The surface at stake is one face of a small helical protein, the DUF86 domain-containing protein from Methanomicrobiales. Greasy side chains sit in the middle of that face, with many acidic ones among and around them. The binder is a nanobody, which reaches the target mostly through its three variable loops (CDR1, CDR2 and CDR3).

Target sequence: MNSRDVAYLKHILEAISYIEDFSEKIGSADELKSHPLERAGIERMLTIIGEAAKNISPDMRKEFSNLPWREITGMRDKIMHHYFGVDYEAVYETVIHDIPELKKEIAGILKELEK

Starting nanobody: QVQLVESGGGLVQAGGSLRLSCAASGNISSIYAMGWYRQTPGSQRELVATIGYGFNGYAGNTNYVDSVKGRFTISGDNAKNTVYLQMSSLKPEDTAVYYCNLRPVFAAFGFGDNYWGQGTQVTVSS

Backbone model:
Amino acid sequence: MNSRDVAYLKHILEAISYIEDFSEKIGSADELKSHPLERAGIERMLTIIGEAAKNISPDMRKEFSNLPWREITGMRDKIMHHYFGVDYEAVYETVIHDIPELKKEIAGILKELEK
Amino acid sequence: QVQLVESGGGLVQAGGSLRLSCAASGNISSIYAMGWYRQTPGSQRELVATIGYGFNGYAGNTNYVDSVKGRFTISGDNAKNTVYLQMSSLKPEDTAVYYCNLRPVFAAFGFGDNYWGQGTQVTVSS
Repeated sequence: MNSRDVAYLKHILEAISYIEDFSEKIGSADELKSHPLERAGIERMLTIIGEAAKNISPDMRKEFSNLPWREITGMRDKIMHHYFGVDYEAVYETVIHDIPELKKEIAGILKELEK
Repeated sequence: QVQLVESGGGLVQAGGSLRLSCAASGNISSIYAMGWYRQTPGSQRELVATIGYGFNGYAGNTNYVDSVKGRFTISGDNAKNTVYLQMSSLKPEDTAVYYCNLRPVFAAFGFGDNYWGQGTQVTVSS
């Protein structure tokens, strides 16, 4: 078992907890648009998630290949390259749909590894 | 080269129902979510309903714009790469062109690989 993989998985969960905090009272993309500090925090945490995922070993990714590793790791690069065209709906949809599924899967991996 | 084909639009009396279908076909290179947006002339396209990626399929969380909650239901059939929008208790303000959308998961800030249908007209008469 690679202890660095466990650390990166825990970093992902921590970043998700910040996203949950920043988005706690945001119920739509329009509300996200009007909360620029929370949006900036969410964007930063999404970048951290993508970076942490890039550092997870190939063996771990292969073992848990049901996760969309390519899309997760690519998120960092897309955020950095598209700042002129930030789409609040895309950010909001990532937060409400993709992040909860990621949280569940990462927590499941950590639970399996701690057996 | 993904193609999205919407069907099920039309003219309906207020209080009536319609069911929209959207079938995706072609080479899909990303894991994606699907949804419905609508647009009236002179307005920006508005989210209506989306269904997120779940455990290997379209069984994840759903999201609805407030004005359709309790009236519209989004569902999916992963085996057919098809998403449905069941619309009930239709109101004149639901009149719009409805577009099917295919969104890559974790695509915050990146709509480069989004796919859209041609749209289907829904007209609700009072």

Numbering simply runs along each chain, not by an antibody scheme. The covered surface takes in target helix residues from Arg70 to Ile79 and from Glu89 to Glu105, the loops at Asn66–Pro68 and His82–Asp87, and Leu46. The structures and the outcomes below are all computed, not measured. Each variant was built on the best design so far, called the baseline. At the outset the baseline was the starting nanobody, whose placement on the target could not be modelled with confidence.

### Ala108Ile

The complex formed by the target and the binder bearing Ala108Ile was predicted to be tighter than with the baseline, so the mutation was kept. Residue 108 is in CDR3. There was no reliable earlier pose to compare, but in the new one Ile108 packed against the target's Ile79, Val91 and Thr94, and its backbone hydrogen-bonded to the backbone of Asp87. A larger nonpolar side chain probably suits this greasy patch better than alanine's single methyl.

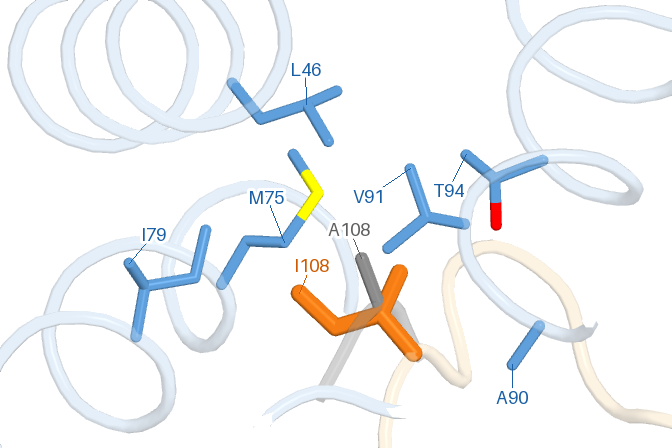
Close-up of Ala108Ile near target residues Leu46, Ile79, Val91 and Thr94, with the old side chain in gray, the new one in orange and the target's residues in blue. Throughout, dashed lines are the polar contacts of just the one model drawn; the text follows the consensus of the predictions, so the two can differ.

### Tyr58Gly, Gly110Phe, Asn114Arg

Status of this trio: predicted affinity improved greatly over the baseline, and all three mutations were carried forward. In CDR3, Gly110 had only grazed the target's Asp87, while Phe110 packed on Gly85 and paired with it backbone to backbone. Positions 58 (CDR2) and 114 (CDR3) had no lasting contact before or after. Elsewhere, the binder's Tyr37 now packed on Glu89, Phe55 hydrogen-bonded to Glu101 through its backbone, and Asn61 hydrogen-bonded to His97. The added bulk at 110 may have helped, but the three changes were never separated.

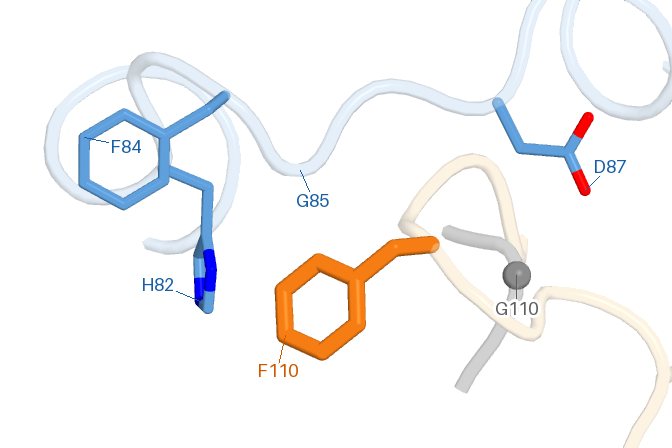
Close-up of Gly110Phe near target residues His82, Phe84, Gly85 and Asp87.

### Ser30Arg, Phe106Gly, Phe110Asp

Bottom line on this trio: much poorer predicted binding, and the baseline stood. In the baseline, Ser30 (CDR1) hydrogen-bonded to the target's Glu71, and Phe110 held its place at Gly85. Phe106, in CDR3, packed on Pro68, Ile72, Met75, Thr94, Asp98 and Leu102, with a backbone hydrogen bond to Asp98. The variant gave no trustworthy pose, so its own contacts are unknown. Glycine has no side chain to replace the phenylalanine's packing, which may be part of the loss.

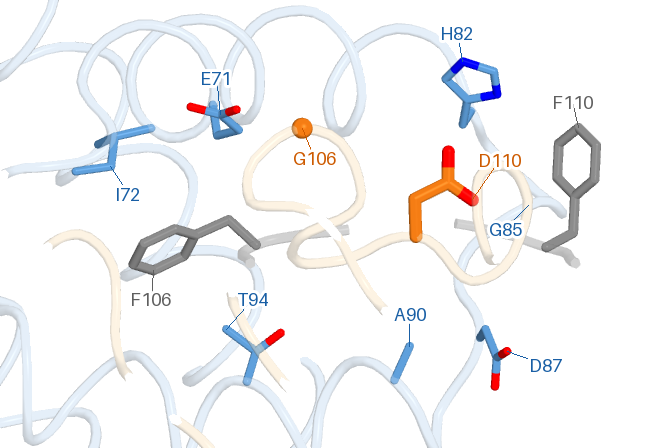
Close-up of Phe106Gly and Phe110Asp, laid onto the earlier design's pose, near target residues Ile72, Gly85, Asp87 and Thr94.

### Ser30Ile, Arg103Tyr, Phe111Val

Variant Ser30Ile, Arg103Tyr, Phe111Val on the binder; affinity was predicted to be sharply decreased relative to the baseline, which did not change. Arg103, in CDR3, had packed on the target's Glu93, hydrogen-bonded to Thr94 and formed a salt bridge with Asp98. Ser30 had its hydrogen bond to Glu71, and Phe111 touched nothing steadily. No dependable pose emerged for the variant. Tyrosine lacks arginine's positive charge and could not keep the salt bridge, a likely contributor among three changes.

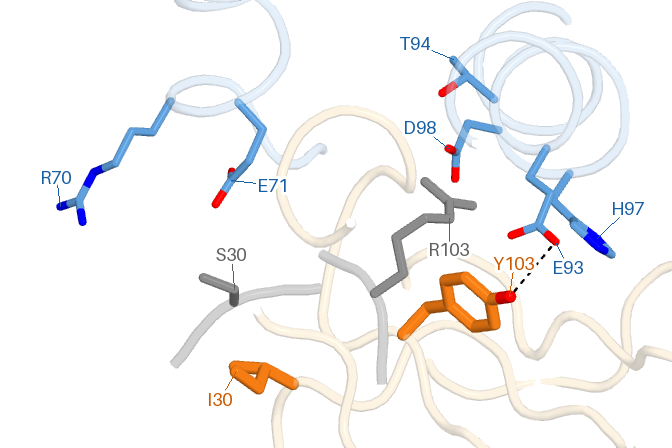
Close-up of Arg103Tyr and Ser30Ile near target residues Glu71, Glu93, Thr94 and Asp98.

### Ser29Leu, Ala107Ile, Phe109Asn

Let's talk about Ser29Leu, Ala107Ile and Phe109Asn. Together they were predicted to hurt binding badly, and the baseline was retained. Ser29 had only brushed the target's Arg70, and Ala107 had only brushed Ala90 and Thr94. Phe109, in CDR3, did more, packing on Lys78, Ile79, His82, Gly85 and Val86. The variant's pose was too uncertain to read. Asparagine is smaller and polar, so it probably packs less well there, though the other two mutations may also have mattered.

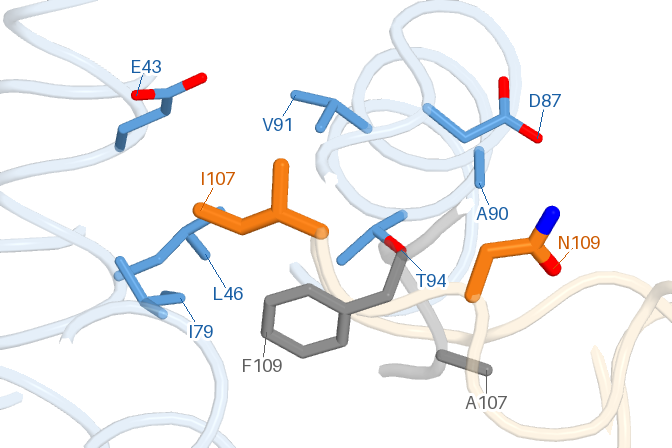
Close-up of Phe109Asn and Ala107Ile, laid onto the earlier design's pose, near target residues Ile79, Asp87, Ala90 and Thr94.

### Ser29Asp, Arg103Gln, Phe106Asn

The complex formed by the target and the binder bearing these three mutations was predicted to be far looser than with the baseline, which remained in place. Arg103 and Phe106 still had the contacts described above, and Ser29 still only skimmed Arg70. Again the model offered no reliable pose. Glutamine carries no charge to pair with Asp98, and asparagine is a small polar stand-in for a large greasy ring. Either could plausibly weaken the interface, but this variant cannot say which did.

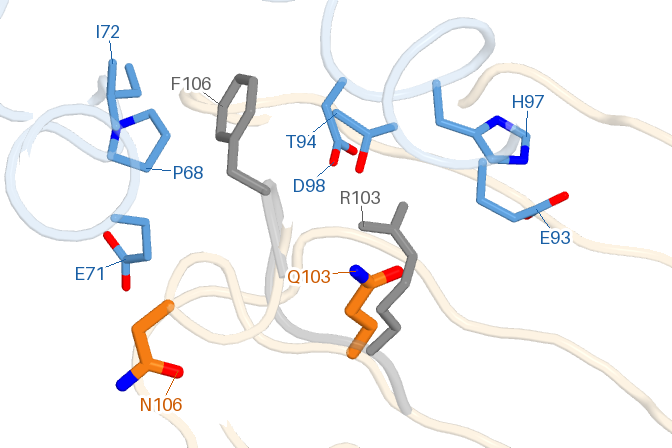
Close-up of Phe106Asn and Arg103Gln, laid onto the earlier design's pose, near target residues Pro68, Ile72, Glu93 and Asp98.

### Phe106Leu

Status of Phe106Leu: predicted affinity greatly diminished versus the baseline, which was kept. This mutation came alone, so the effect belongs to position 106. Phe106 had packed across Pro68, Ile72, Met75, Thr94, Asp98 and Leu102 of the target. Leucine's contacts could not be judged, for want of a believable pose. Leucine is greasy too, so the drop suggests that the size or aromatic character of phenylalanine matters here.

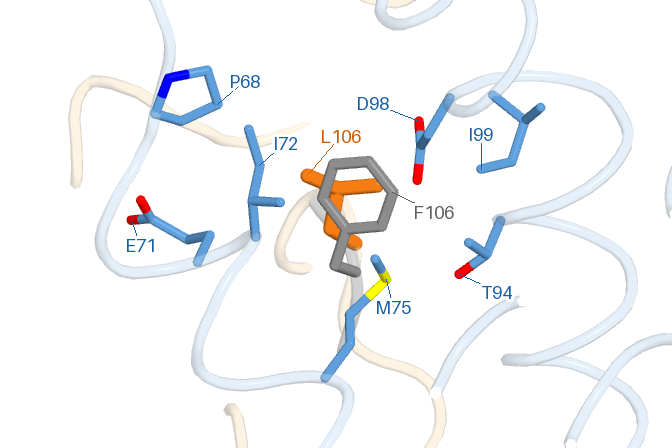
Close-up of Phe106Leu near target residues Pro68, Ile72, Met75 and Asp98.

### Asn56Asp

Bottom line on Asn56Asp: much poorer predicted binding, so the baseline held. Asn56, in CDR2, had hydrogen-bonded to the target's Asn66 and Glu105; Asp56 kept no lasting contact. Nearby, Phe55 no longer packed on Glu101 and Leu102, and Thr50 lost its hydrogen bond to Glu93, while Tyr37 gained one to the same residue. The new negative charge was probably repelled by Glu105.

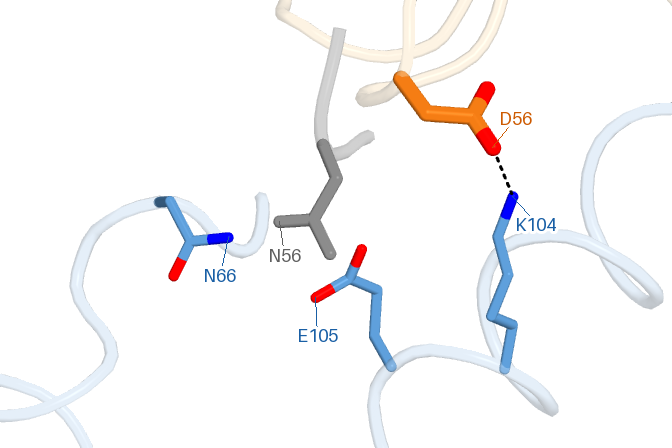
Close-up of Asn56Asp near target residues Asn66, Lys104 and Glu105.

### Phe55Trp

Variant Phe55Trp on the binder; affinity was predicted to be far lower than the baseline's, and the mutation was dropped. Phe55, in CDR2, had packed on the target's Pro68, Glu101, Leu102 and Glu105, with backbone hydrogen bonds to Asn66 and Glu101. Trp55 held none of these. Asn61 also lost its hydrogen bonds to His97 and the backbone of Ile96, and Arg103 lost its bond to Thr94. Tryptophan is larger, and may simply be too big for this spot.

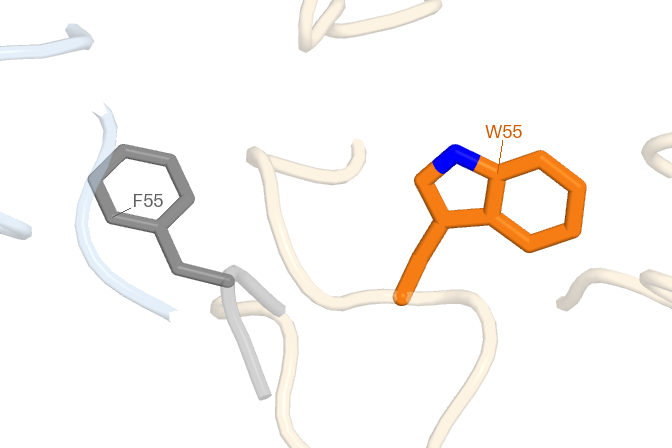
Close-up of Phe55Trp, with the old binder laid onto the new pose and no target residue close enough to be drawn.

### Ile51Leu, Ile108Val, Phe111Val

Let's talk about Ile51Leu, Ile108Val and Phe111Val. Together they were predicted to help binding to the target, and they became part of the baseline. Leu51 (CDR2) grazed His97 just as Ile51 had. Val108 gave up the isoleucine's packing and its backbone bond to Asp87 for lighter touches, from Leu46 to Thr94. Val111 now packed on Asp87, where Phe111 had found nothing.

Elsewhere, Tyr37 gained a hydrogen bond to Glu93, while Arg103 and Arg114 gained salt bridges to it. Against that, Thr50 lost its bond to Glu93, Asn61 lost a backbone bond to His97, and Phe110 stopped packing on Gly85. The extra charge pairing may account for the gain, but no single mutation can be credited.

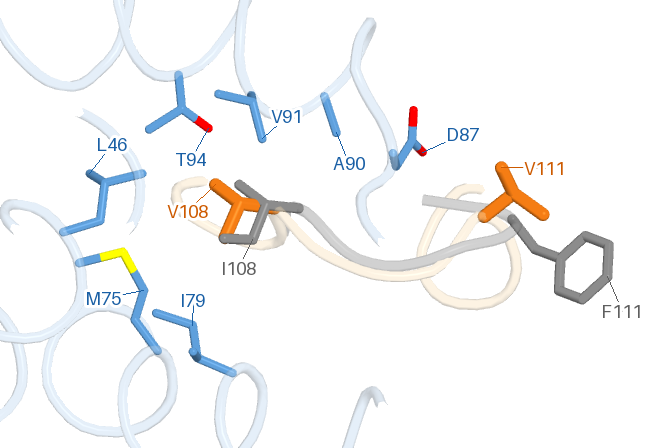
Close-up of Ile108Val and Phe111Val near target residues Leu46, Asp87, Val91 and Thr94.

### Ala107Ser, Val108Pro, Phe110Asp

The complex formed by the target and the binder bearing this trio was predicted to be much looser than with the baseline, which stayed as it was. The local contacts don't explain that. Pro108 packed on the target's Leu46, Met75, Val91 and Thr94, and Ser107 made only glancing contact, much as Ala107 had. Phe110 had packed on His82 and bonded to Gly85 through its backbone; Asp110 instead formed a salt bridge with Lys78 and a hydrogen bond to His81. But the whole pose shifted, and Tyr37 lost its contacts with Glu89 and Glu93, which may be where the cost lies.

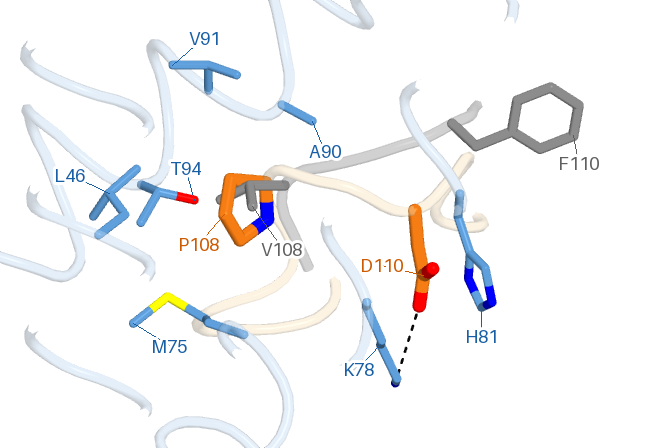
Close-up of Val108Pro and Phe110Asp near target residues Leu46, Met75, Lys78 and His81.

### Phe106Leu, on the newer baseline

Status of Phe106Leu: predicted affinity again greatly diminished versus the baseline, which was unchanged. This time the pose was readable. Leu106 still packed on the target's Glu71, Ile72, Met75 and Asp98 and kept the backbone hydrogen bond to Asp98, but it lost Pro68, Thr94 and Leu102. Phe55 and Val105 also lost contacts around Asn66–Pro68. The smaller side chain probably covers too little of the patch.

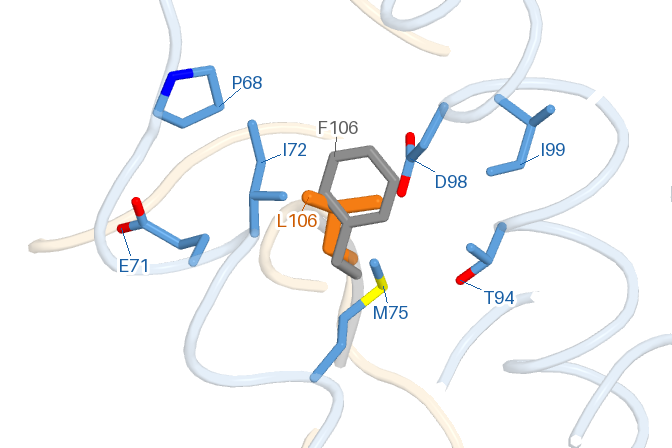
Close-up of Phe106Leu near target residues Pro68, Met75, Thr94 and Asp98.

### Ile31Phe, Val105Glu, Asp113Gly

Bottom line on this trio: much poorer predicted binding, and the baseline was left alone. Ile31 (CDR1) had packed on the target's Pro68 and hydrogen-bonded to Glu71 through its backbone. Val105 (CDR3) had packed on Pro68, Glu71 and Asp98, and Asp113 had just touched Lys78. The variant's pose was not reliable. Glutamate at 105 would put a negative charge beside two acids, a plausible cause that was not tested alone.

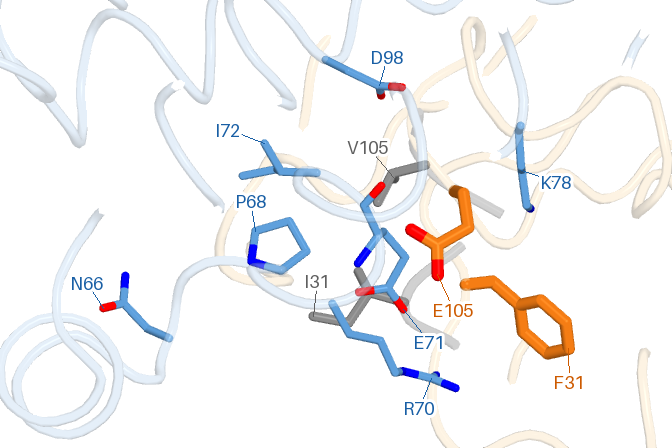
Close-up of Val105Glu and Ile31Phe, laid onto the earlier design's pose, near target residues Pro68, Glu71, Lys78 and Asp98.

### Tyr53Val, Gly54Leu, Arg103Gly

Variant Tyr53Val, Gly54Leu, Arg103Gly on the binder; affinity was predicted to be greatly decreased relative to the baseline, which went forward untouched. Tyr53 and Gly54, in CDR2, had merely skimmed the target's Glu101. Arg103 was far busier, with salt bridges to Glu93 and Asp98, a hydrogen bond to Thr94 and packing on Ala90 and Glu93. No clear pose came back. Glycine can supply none of those side-chain contacts, which probably counts for much of the loss.

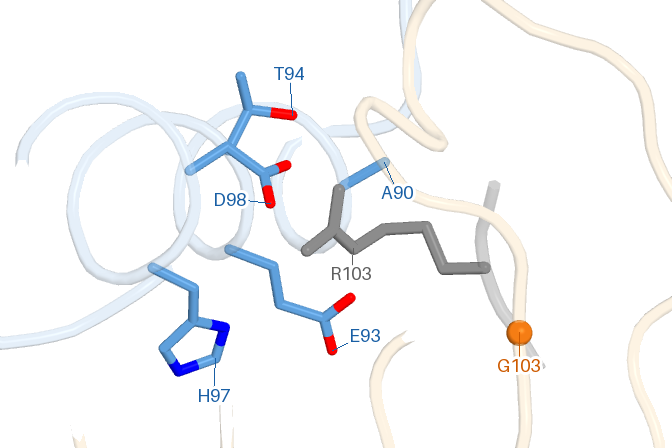
Close-up of Arg103Gly near target residues Ala90, Glu93, Thr94 and Asp98.

### Phe55Tyr, Asn101Phe, Arg103His

Let's talk about Phe55Tyr, Asn101Phe and Arg103His. Together they were predicted to hurt binding severely, and the baseline survived. Phe55 had packed on the target's Leu67, Pro68, Glu101, Leu102 and Glu105, Arg103 had its salt bridges to Glu93 and Asp98, and Asn101 had barely met Glu93. The new pose could not be trusted. Histidine is smaller than arginine and only partly charged, so weaker pairing with the acids is one possible reason among three changes.

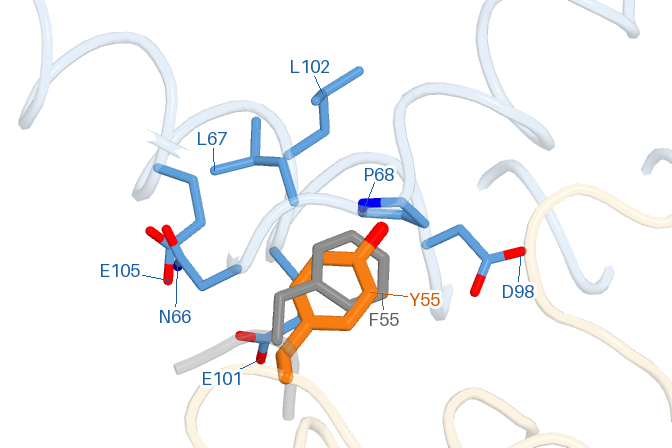
Close-up of Phe55Tyr near target residues Asn66, Pro68, Glu101 and Leu102.

### The best design

The overall best was the variant that added Ile51Leu, Ile108Val and Phe111Val to the earlier Tyr58Gly, Gly110Phe and Asn114Arg. It was predicted to bind far better than the starting nanobody, in a confidently modelled pose.

Final nanobody: QVQLVESGGGLVQAGGSLRLSCAASGNISSIYAMGWYRQTPGSQRELVATLGYGFNGGAGNTNYVDSVKGRFTISGDNAKNTVYLQMSSLKPEDTAVYYCNLRPVFAVFFVGDRYWGQGTQVTVSS

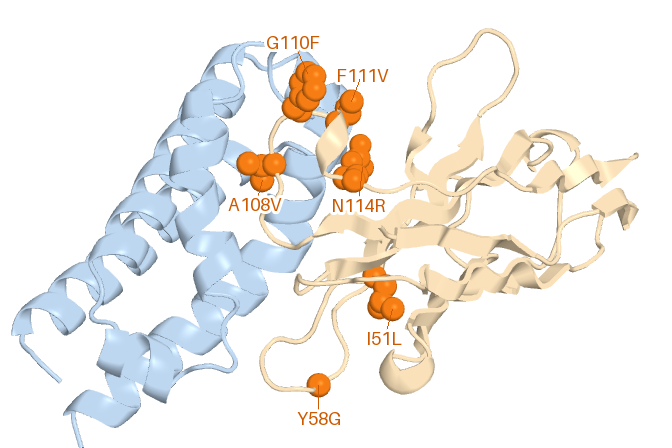
The whole final complex, with the target in pale blue, the binder in pale orange, and the side chains that differ from the start as orange spheres.

### What this target wants from a binder

The predictions favor a large aromatic side chain at the center of CDR3. Phe106 is the clearest case: leucine failed there alone, on two baselines, and glycine and asparagine failed in company. Phe55 in CDR2 looks similarly particular, since tryptophan alone was much worse and tyrosine lost as part of a trio. Asn56 should stay neutral, because aspartate alone was costly near Glu105.

Arg103 answers the target's Glu93 and Asp98. Tyrosine, glutamine, glycine and histidine all appeared there in losing variants, though never alone. Arg114 adds salt bridges to Asp87 and Glu93 in the final model. Position 108 favors a branched greasy side chain: isoleucine beat alanine on its own, and valine arrived with a further gain.

Phenylalanine at 109 and 110 and valine at 105 also look worth keeping, on less certain evidence. What to avoid, above all, is new negative charge facing the acidic helices, and small or polar replacements for the buried aromatics. Even a sensible new contact, like Asp110 with Lys78, is no guarantee if the rest of the pose moves.